# Design review: an antibody Fv against an HHE domain protein

The target is a hemerythrin HHE cation binding domain-containing protein from Alphaproteobacteria; the sequence used may be one domain of it. HHE domains are typically helical bundles that bind metal. The binder is an antibody Fv, a paired heavy-chain and light-chain variable domain. Nothing here was tested at the bench: the structures, and every effect on binding, are a model's predictions.

Target sequence: MRGGERLQSGSAWEGGSRPDGGISKIGDACRSCLEQAIRKFETNHGRILTACEELEGLADGLPALPTNGSHLRLARRMGALLRDVHAEEEREILPVFASALGEEAVRDSVATLTEEHRTDEAFADEVCEVLMEWIAGERHHDAATLGYMLRGLFDNLRRHTARERDQLIGPACRRLASG

Starting design, heavy and light chains: VH: QVQLQQSGAELVKPGASVKLSCKASGYDFTHYFMYWVKQRPGQGLEWIGEIYTKNDKTNFNEKFKSKATLTVDKSSSTAYMQLSSLTSEDSAVYYCTRMHAFDYWGQGTLVTVSA VL: DIQMTQSPASLSVSVGETVTITCRASENIDNDLAWYQQKQGKSPQLLVYAASNLADGVPSRFSGSGSGTQYSLKINSLQSEDFGSYYCQHEDDYILTFGGGTKLEIK

Computed backbone of the complex, before any changes:
Amino acid sequence: MRGGERLQSGSAWEGGSRPDGGISKIGDACRSCLEQAIRKFETNHGRILTACEELEGLADGLPALPTNGSHLRLARRMGALLRDVHAEEEREILPVFASALGEEAVRDSVATLTEEHRTDEAFADEVCEVLMEWIAGERHHDAATLGYMLRGLFDNLRRHTARERDQLIGPACRRLASG
Amino acid sequence: QVQLQQSGAELVKPGASVKLSCKASGYDFTHYFMYWVKQRPGQGLEWIGEIYTKNDKTNFNEKFKSKATLTVDKSSSTAYMQLSSLTSEDSAVYYCTRMHAFDYWGQGTLVTVSA
Amino acid sequence: DIQMTQSPASLSVSVGETVTITCRASENIDNDLAWYQQKQGKSPQLLVYAASNLADGVPSRFSGSGSGTQYSLKINSLQSEDFGSYYCQHEDDYILTFGGGTKLEIK
């Protein structure tokens, strides 16, 4: 997927205001942008959750390493995967959700999710560095410690994607169904 | 936006060396592998090697291990590839690329080795 | 090292036809396979990752499939902008491998 190359589709957002300042309806251009943002979000969640399955398999098999090379791919790619996904979400996905659902209504959720992006990226770096050392034979940590780190990482990522689904995708899908 | 901007075309003589550059912008350069790929005219893509920009660790296709040297300059977010002892077989377009969940490719640098 | 064997090497087709390009790995690669498109004079671009997931902005007439050692890229109802070269790609530890490529030409 080529992030940053694709522009937000559609023209200026269209929507009616309620007397109390709420948005009661989503225009056709706004609907199309939101539908596309949901698809991007779900695609990215798929990538993250697939990586979580690989992390779990790795943790379950320690001290044995997979024969298919998945541990090497995880160690090399996980940090970049998270950063690319998080950057696309922050630049191109979350703003569409904020516009469609209301900036004030999602402000705290977006702030919390963005903060979690940094925390998860940093933790992934730590886990992957230990994993690279383990693979290289520089085993300063035992298998139980590495396993605990791997489980902490995929648990955090699963919770994060579940929160994005519950706080953003769910409400957005309900908004599209009511319009 | 993520961008990889490569240096301009090179016309060089056999036996010389050339150093190609790939300047990255729009992301934190030090958290990614940078890959280098060769494409001879009318031919397919061939992986040369990679460098992890955080710690400068490199891995190479065995075919290119004595041909290519990969370095980075973190302060300028620039990756370099030096090709040595050039022959006509080294005439190609060379790409830098970041090929993870989201791929970004430089525009390519044409190297022509001609007597 | 894992070998990637891509076929056919070239194909002359007309707009509107359906084409299938195949890629065979020398061993199980567990769906860790990407497809790239390279239009004449341009850098490659990702089409499919993880065997079957379309990259963002890729038209739905493209689809990837396969498992184990056998993978395919299918283009339904070929358009004029689809001509160019296609490559499968796999990355194992310390080894990145491209297939030999398929050149798709206008008949």

Residues are numbered sequentially along each chain, not by an antibody scheme.

In the modelled complex, the starting design lay across a helical face of the target rich in arginine, with acidic residues and small apolar patches in between. The heavy chain covered much of it. In CDR-H1, H31 met target R83, Y32 packed on target A80 and D84 and hydrogen-bonded to D84, and F33 packed on target R76. The backbone of G26 hydrogen-bonded to target R91. In CDR-H2, E50 formed a salt bridge with target R76, and K54 formed one with target E129. In CDR-H3, R98 paired with target D84, H100 packed on target R77 and A80, A101 sat on target L81, and F102 packed on target R47, D84 and E88.

The light chain worked alongside. D30 hydrogen-bonded to target N68, D32 formed salt bridges with target R73 and R77, and E91 did the same with target R76 and R77. The framework residue Y49 packed on target R47 and hydrogen-bonded to it. D56, in CDR-L2, lay near target E88, where two negative charges faced each other. This design was the first reference, and each candidate below was a swap made on the reference of the moment.

## 1. Heavy-chain Y52->M

The first candidate changed Y52 in CDR-H2, trading an aromatic residue with a hydroxyl for a flexible, apolar one. In the reference, Y52 held no steady contact with the target. Predicted binding change for Y52->M: a large decrease, so the reference stayed as it was. The model could not settle on a reliable placement for the candidate, so there are no new contacts to interpret. Since Y52 did not touch the target steadily to begin with, the contacts do not explain the loss.

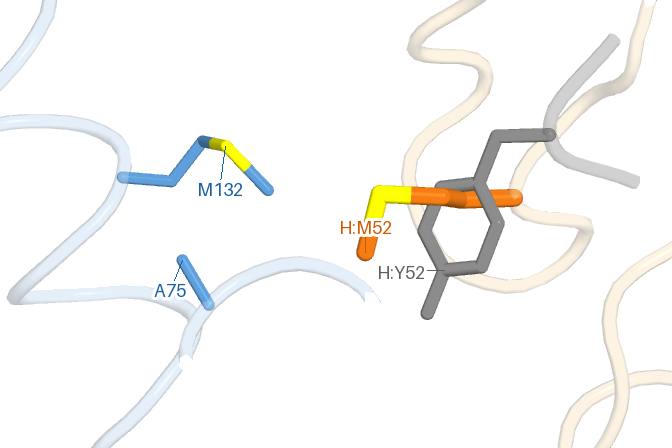
Heavy-chain Y52->M beside target A75 and M132, with the old side chain in gray, the new one in orange and the target's residues in blue. Each close-up shows one of several predicted models, with close polar atoms joined by dashes; the text follows the consensus of the predictions, so the two can differ.

## 2. Heavy-chain Y32->F

This swap in CDR-H1 removed one hydroxyl and kept the aromatic ring. In the reference, Y32 packed on target A80 and D84 and also hydrogen-bonded to D84. Predicted affinity following Y32->F turned out far lower, and the reference was kept. No trustworthy pose came back for the candidate. Phenylalanine can still offer a ring but cannot make the tyrosine's side-chain hydrogen bond, so the likely reason is the loss of that polar link to an acidic target residue.

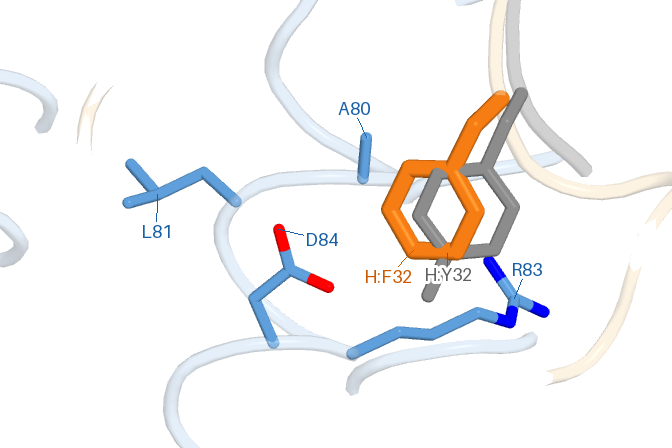
Heavy-chain Y32->F, laid onto the earlier design's pose, near target A80, L81, R83 and D84.

## 3. Heavy-chain A101->L

A101 sits in CDR-H3, where its small side chain packed on target L81. The swap to leucine kept the apolar character and added bulk. Here A101->L was predicted to lower binding, and the reference did not change. The model gave no dependable position for the new side chain. An apolar residue facing a leucine is reasonable chemistry in itself, so the added size is the likelier problem, probably because there was little room for it.

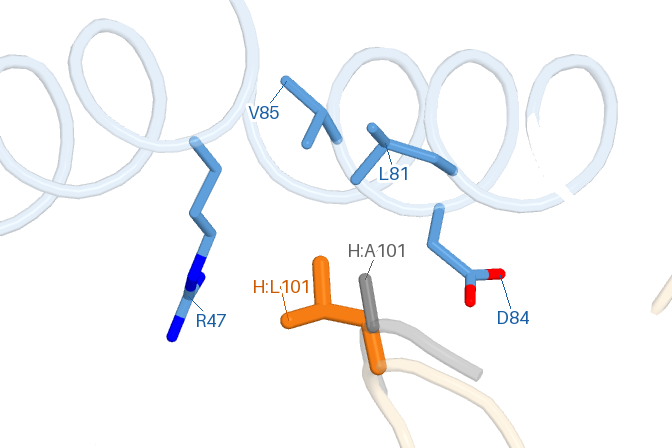
Heavy-chain A101->L near target R47, L81, D84 and V85.

## 4. Heavy-chain H100->D

Next to A101 in CDR-H3, H100 packed on target R77 and A80. The swap replaced its ring with a short, negatively charged side chain. Versus the reference, H100->D was predicted to bind better, and it was carried forward as the new reference. D100 still packed on target A80, though it now lay close to target D84, a like charge. Light-chain D32 also lost its packing on target R73. The likely benefit is a negative charge placed in a neighborhood rich in arginine, which would have to outweigh the nearby aspartate.

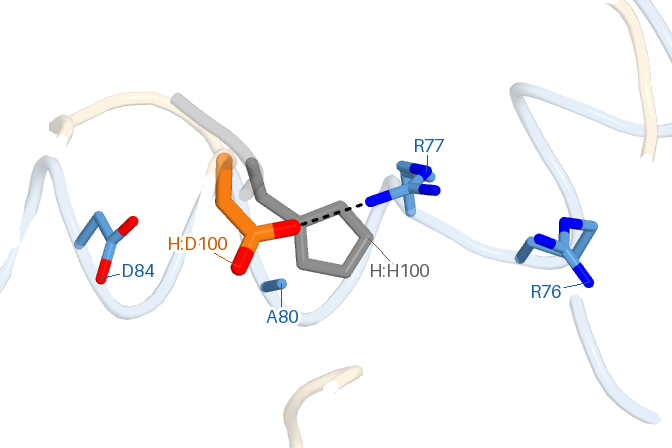
Heavy-chain H100->D near target R76, R77, A80 and D84.

## 5. Heavy-chain A101->R

The same CDR-H3 alanine was changed again, this time to a long, positively charged residue. In the new reference, A101 packed on target L81 and D84, and its backbone hydrogen-bonded to D84. Predicted binding change for A101->R: a large decrease, leaving the reference in place. The candidate had no reliable modelled pose. A positive charge might have been expected to suit the nearby target aspartate, but any such attraction was evidently not enough. As with leucine, the side chain was probably too large for the site.

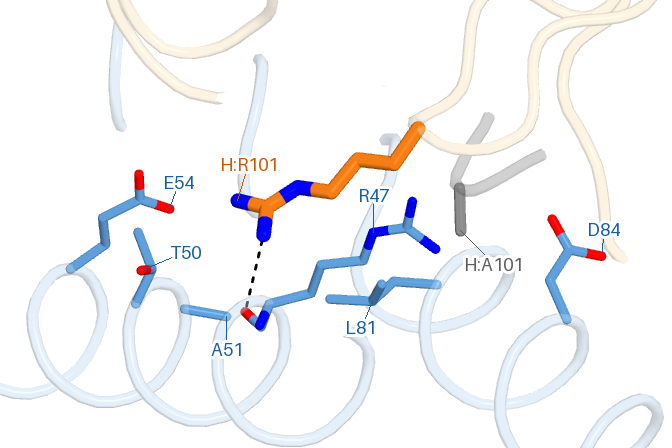
Heavy-chain A101->R near target R47, T50, A51, E54, L81 and D84.

## 6. Heavy-chain R98->I

R98, at the start of CDR-H3, formed a salt bridge with target D84. The swap put an uncharged, branched apolar side chain in its place. Predicted affinity following R98->I turned out far lower, and the reference was retained. Again the model found no placement worth trusting. Isoleucine cannot pair with an aspartate, so the lost salt bridge is the probable cause, leaving an acidic target residue without its charged partner.

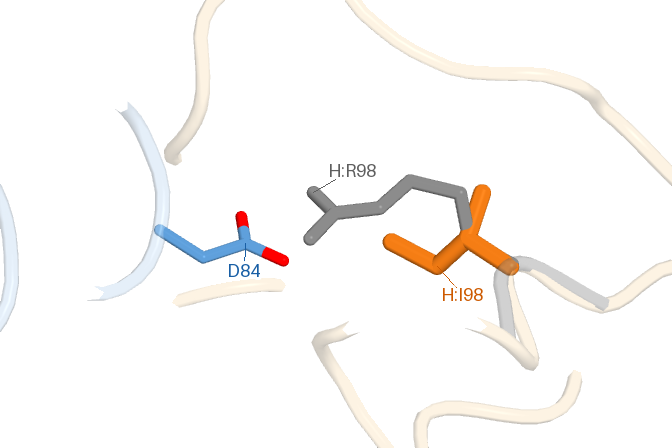
Heavy-chain R98->I, laid onto the earlier design's pose, near target D84.

## 7. Heavy-chain A101->H

A third swap at A101 introduced histidine, a polar ring of intermediate size. The alanine still packed on target L81 and D84, with its backbone hydrogen-bonded to D84. Here A101->H was predicted to lower binding, so the reference stood. H101 made only slight contact with target L81, and neighboring D100 lost its packing on target A80. Light-chain D56 gained a salt bridge with target R47, but that did not make up the difference. Apolar, charged and polar replacements had now all fallen short here, and what they shared was being larger than alanine.

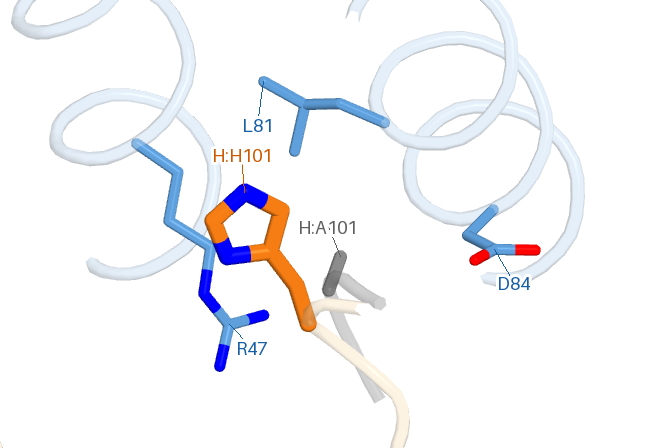
Heavy-chain A101->H near target R47, L81 and D84.

## 8. Heavy-chain F102->Y

F102, further along CDR-H3, packed on target D84 and E88 in the reference. The swap kept the ring and added a hydroxyl. Versus the reference, F102->Y was predicted to bind worse, and it was not adopted. On paper the contacts looked richer: Y102 kept the packing on D84 and E88 and gained hydrogen bonds to target N44 and E88, while light-chain D32 regained its packing on target R73. The contacts therefore do not explain the result. One possibility is that the added polar group cost more to bury than its hydrogen bonds returned.

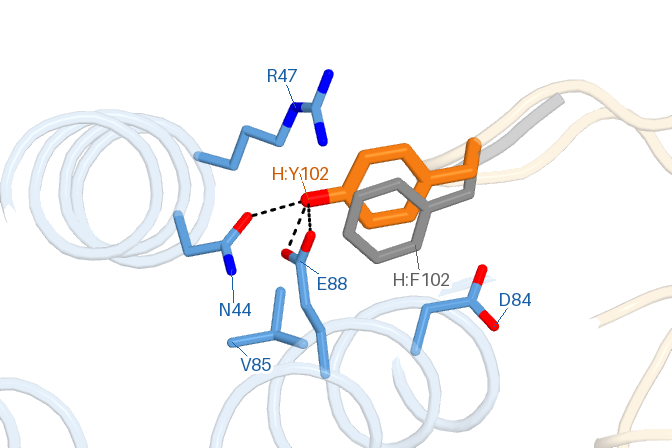
Heavy-chain F102->Y near target N44, R47, D84, V85 and E88.

## 9. Light-chain D56->E

In CDR-L2, D56 lay near target E88, with like charges close together. The swap kept the negative charge and lengthened the side chain. Predicted binding change for D56->E: a decrease, and the reference was unchanged. The pose shifted, and E56 now packed on target L7 and K40. The charge was the same before and after, so the extra length is the likelier source of the trouble, perhaps through the shift that came with it.

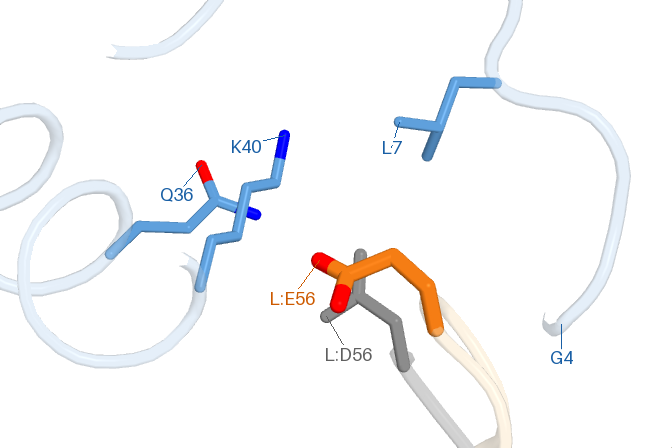
Light-chain D56->E near target G4, L7, Q36 and K40.

## 10. Heavy-chain F33->Y

F33 in CDR-H1 packed on target R76. The swap kept the aromatic ring and added a hydroxyl. Predicted affinity following F33->Y turned out higher, and the candidate became the new reference, now carrying both H100->D and F33->Y. Y33 kept its packing on target R76 and added a hydrogen bond to the same residue, while the overall pose shifted. The hydroxyl probably helped by giving the arginine a polar partner without giving up the ring.

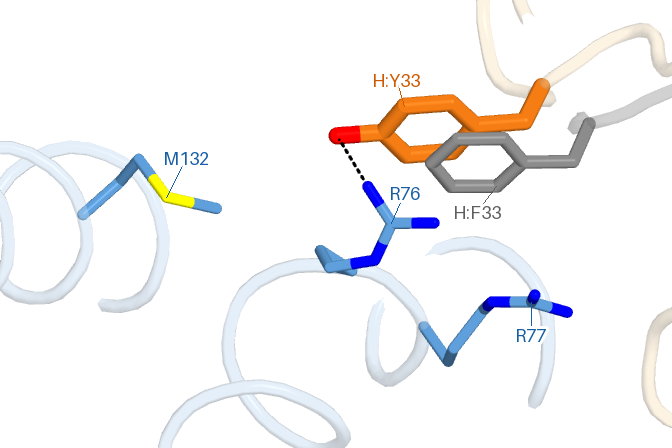
Heavy-chain F33->Y near target R76, R77 and M132.

## 11. Light-chain Y94->D

Y94 in CDR-L3 packed on target L72 and R76. The swap exchanged a large aromatic side chain for a small acidic one. Here Y94->D was predicted to lower binding, and the reference was kept. The pose shifted. D94 did form a salt bridge with target R76 and still packed on it, but the contact with target L72 was gone. The new charge pair probably did not repay the loss of aromatic, partly apolar surface.

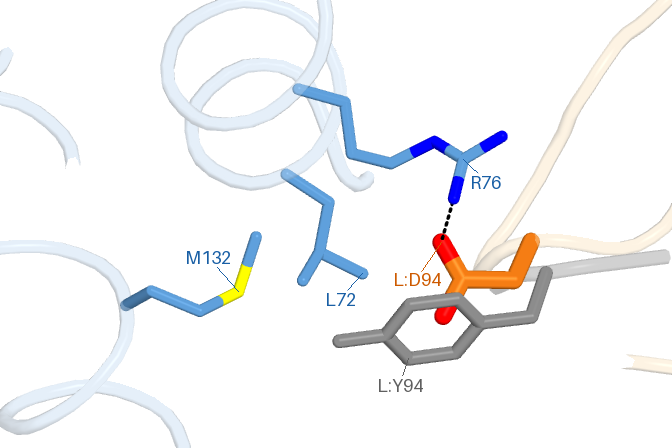
Light-chain Y94->D near target L72, R76 and M132.

## 12. Light-chain A55->E

A55 in CDR-L2 had no steady contact with the target. The swap gave it a longer, negatively charged side chain. Versus the reference, A55->E was predicted to bind far better, and it was carried forward with the two earlier swaps. Yet E55 made no steady target contact either. The pose shifted: heavy-chain A101 gained packing on target A80, and light-chain D32 regained its packing on target R73. Against that, the links to target R77 from heavy-chain Y35, the M99 backbone and D100 were lost. This mixed exchange does not account for so large a predicted gain.

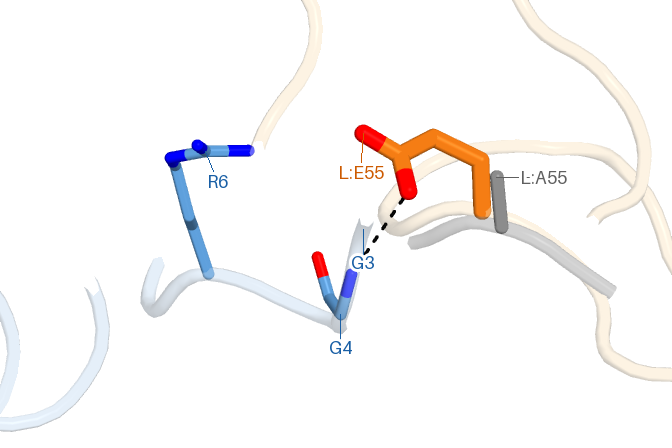
Light-chain A55->E near target G3, G4 and R6.

## 13. Heavy-chain F102->A

This candidate returned to F102, which packed on target D84 and E88 while its backbone hydrogen-bonded to D84. The swap cut the aromatic side chain down to a methyl group. Predicted binding change for F102->A: a large decrease, so the reference remained. A102 kept only a faint contact with target D84. The pose shifted, and heavy-chain Y33 and light-chain Y49 lost their hydrogen bonds to target R76 and R47. Heavy-chain A101 also lost its packing on D84, though light-chain Y94 gained packing on target M132. The missing aromatic bulk is the likely cause.

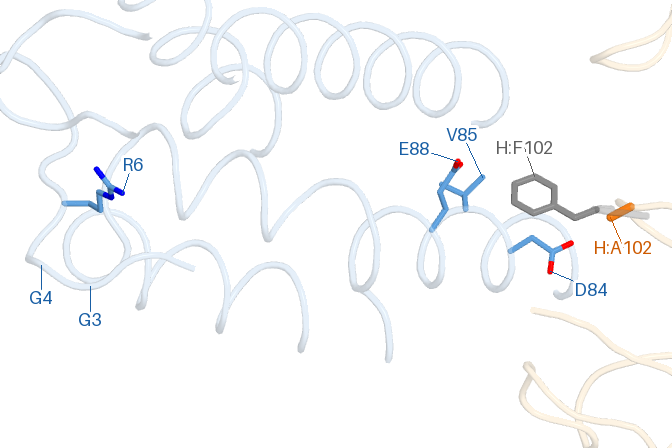
Heavy-chain F102->A near target G3, G4, R6, D84, V85 and E88.

## 14. Heavy-chain D100->L

Here the aspartate adopted earlier in CDR-H3 was replaced by leucine, removing its charge and adding apolar bulk. D100 packed on target A80. Predicted affinity following D100->L turned out far lower, and the aspartate stayed. L100 packed on both target R77 and A80, so local packing had, if anything, broadened. Elsewhere, heavy-chain Y33 lost its hydrogen bond to target R76, and light-chain D56 lost a salt bridge with target K40. An apolar side chain is probably a poor stand-in for an acid among so many arginines.

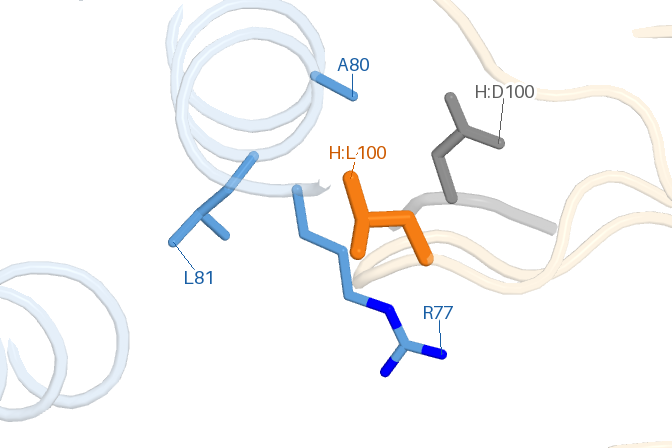
Heavy-chain D100->L near target R77, A80 and L81.

## 15. Heavy-chain Y32->V

The swap at Y32 in CDR-H1 removed both the ring and the hydroxyl, leaving a small, branched apolar side chain. The tyrosine packed on target A80 and D84 and hydrogen-bonded to D84. Here Y32->V was predicted to lower binding by a large margin, and the reference held. The model offered no firm pose. Valine cannot make the side-chain hydrogen bond and has far less surface to pack, so both losses probably counted.

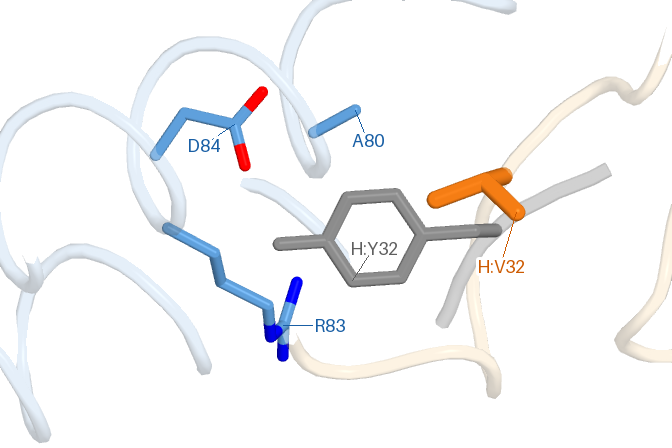
Heavy-chain Y32->V near target A80, R83 and D84.

## 16. Heavy-chain Y32->K

Lysine was then placed at the same position, replacing the ring with a long, positively charged chain. The starting contacts were unchanged: packing on target A80 and D84, and a hydrogen bond to D84. Versus the reference, Y32->K was predicted to bind far worse, and it was set aside. Once more, no dependable pose emerged. Lysine's charge could in principle suit target D84, but it brings no aromatic ring, and target R83 nearby is also positive.

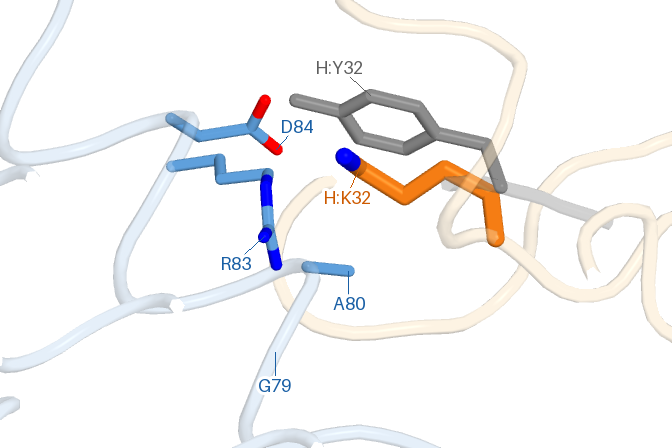
Heavy-chain Y32->K near target G79, A80, R83 and D84.

## 17. Heavy-chain Y104->R

Y104, at the end of CDR-H3, had no steady contact with the target. The swap replaced its aromatic ring with a long, positively charged side chain. Predicted binding change for Y104->R: a large decrease, and the reference was kept. R104 made no steady target contact either. The pose shifted, bringing back hydrogen bonds to target R77 from heavy-chain Y35 and the M99 backbone, while heavy-chain A101 lost its packing on target A80 and light-chain D56 its salt bridge with target K40. These changes point both ways and do not explain the size of the drop.

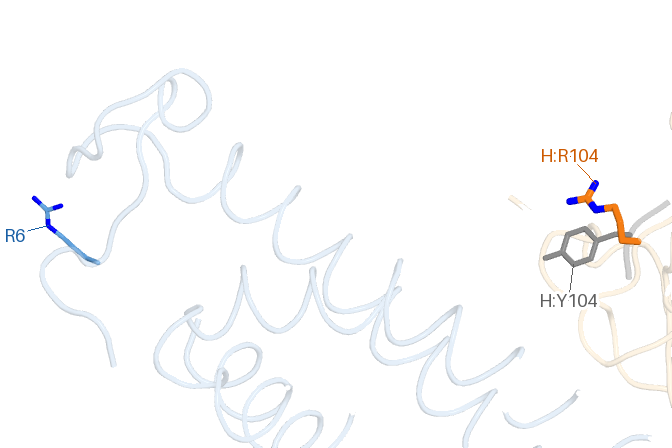
Heavy-chain Y104->R near target R6.

## The final design

The best design overall was the reference left standing, with heavy-chain H100->D and F33->Y and light-chain A55->E. It was predicted to bind far better than the starting design, and its modelled interface was a confident one.

Final design, heavy and light chains: VH: QVQLQQSGAELVKPGASVKLSCKASGYDFTHYYMYWVKQRPGQGLEWIGEIYTKNDKTNFNEKFKSKATLTVDKSSSTAYMQLSSLTSEDSAVYYCTRMDAFDYWGQGTLVTVSA VL: DIQMTQSPASLSVSVGETVTITCRASENIDNDLAWYQQKQGKSPQLLVYAASNLEDGVPSRFSGSGSGTQYSLKINSLQSEDFGSYYCQHEDDYILTFGGGTKLEIK

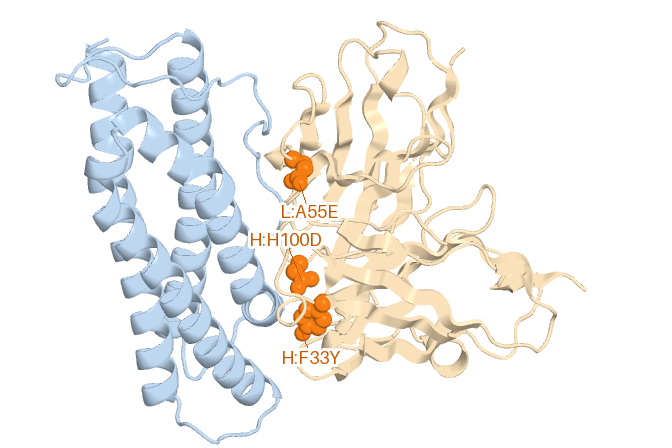
The whole final complex, with the target in pale blue, the binder in pale orange, and the side chains that differ from the start shown as orange spheres.

## What this target wants from a binder

The predictions favor a binder that answers the target's charges in kind. Target D84 is the center of the heavy-chain contact. It wants a positive partner, supplied by R98, and a tyrosine at position 32: phenylalanine, valine and lysine were all predicted to fail there, so neither a ring without a hydroxyl nor a charge without a ring was enough.

The arginines at target positions 73, 76 and 77 favor acids and tyrosines. Heavy-chain E50 and light-chain D32 and E91 supply modelled salt bridges, although none of these was varied. At heavy-chain position 33, tyrosine was preferred to phenylalanine. At position 100, aspartate was preferred to both histidine and leucine. An acid is not welcome everywhere, though: light-chain position 94 favored its tyrosine, even when aspartate gained a salt bridge.

Shape matters as much in CDR-H3. Position 101 should stay small, since every larger side chain tried was predicted to weaken binding. Position 102 should stay phenylalanine, as alanine lost too much and tyrosine's extra hydroxyl did not help. In CDR-L2, aspartate was preferred to glutamate at position 56.

Some lessons remain without a mechanism. Heavy-chain Y52 and Y104 are best left alone, and glutamate at light-chain position 55 is worth keeping, yet none of them steadily touched the target in the model. Residues outside the direct contacts can evidently sway the prediction, and they deserve the same caution as those within it.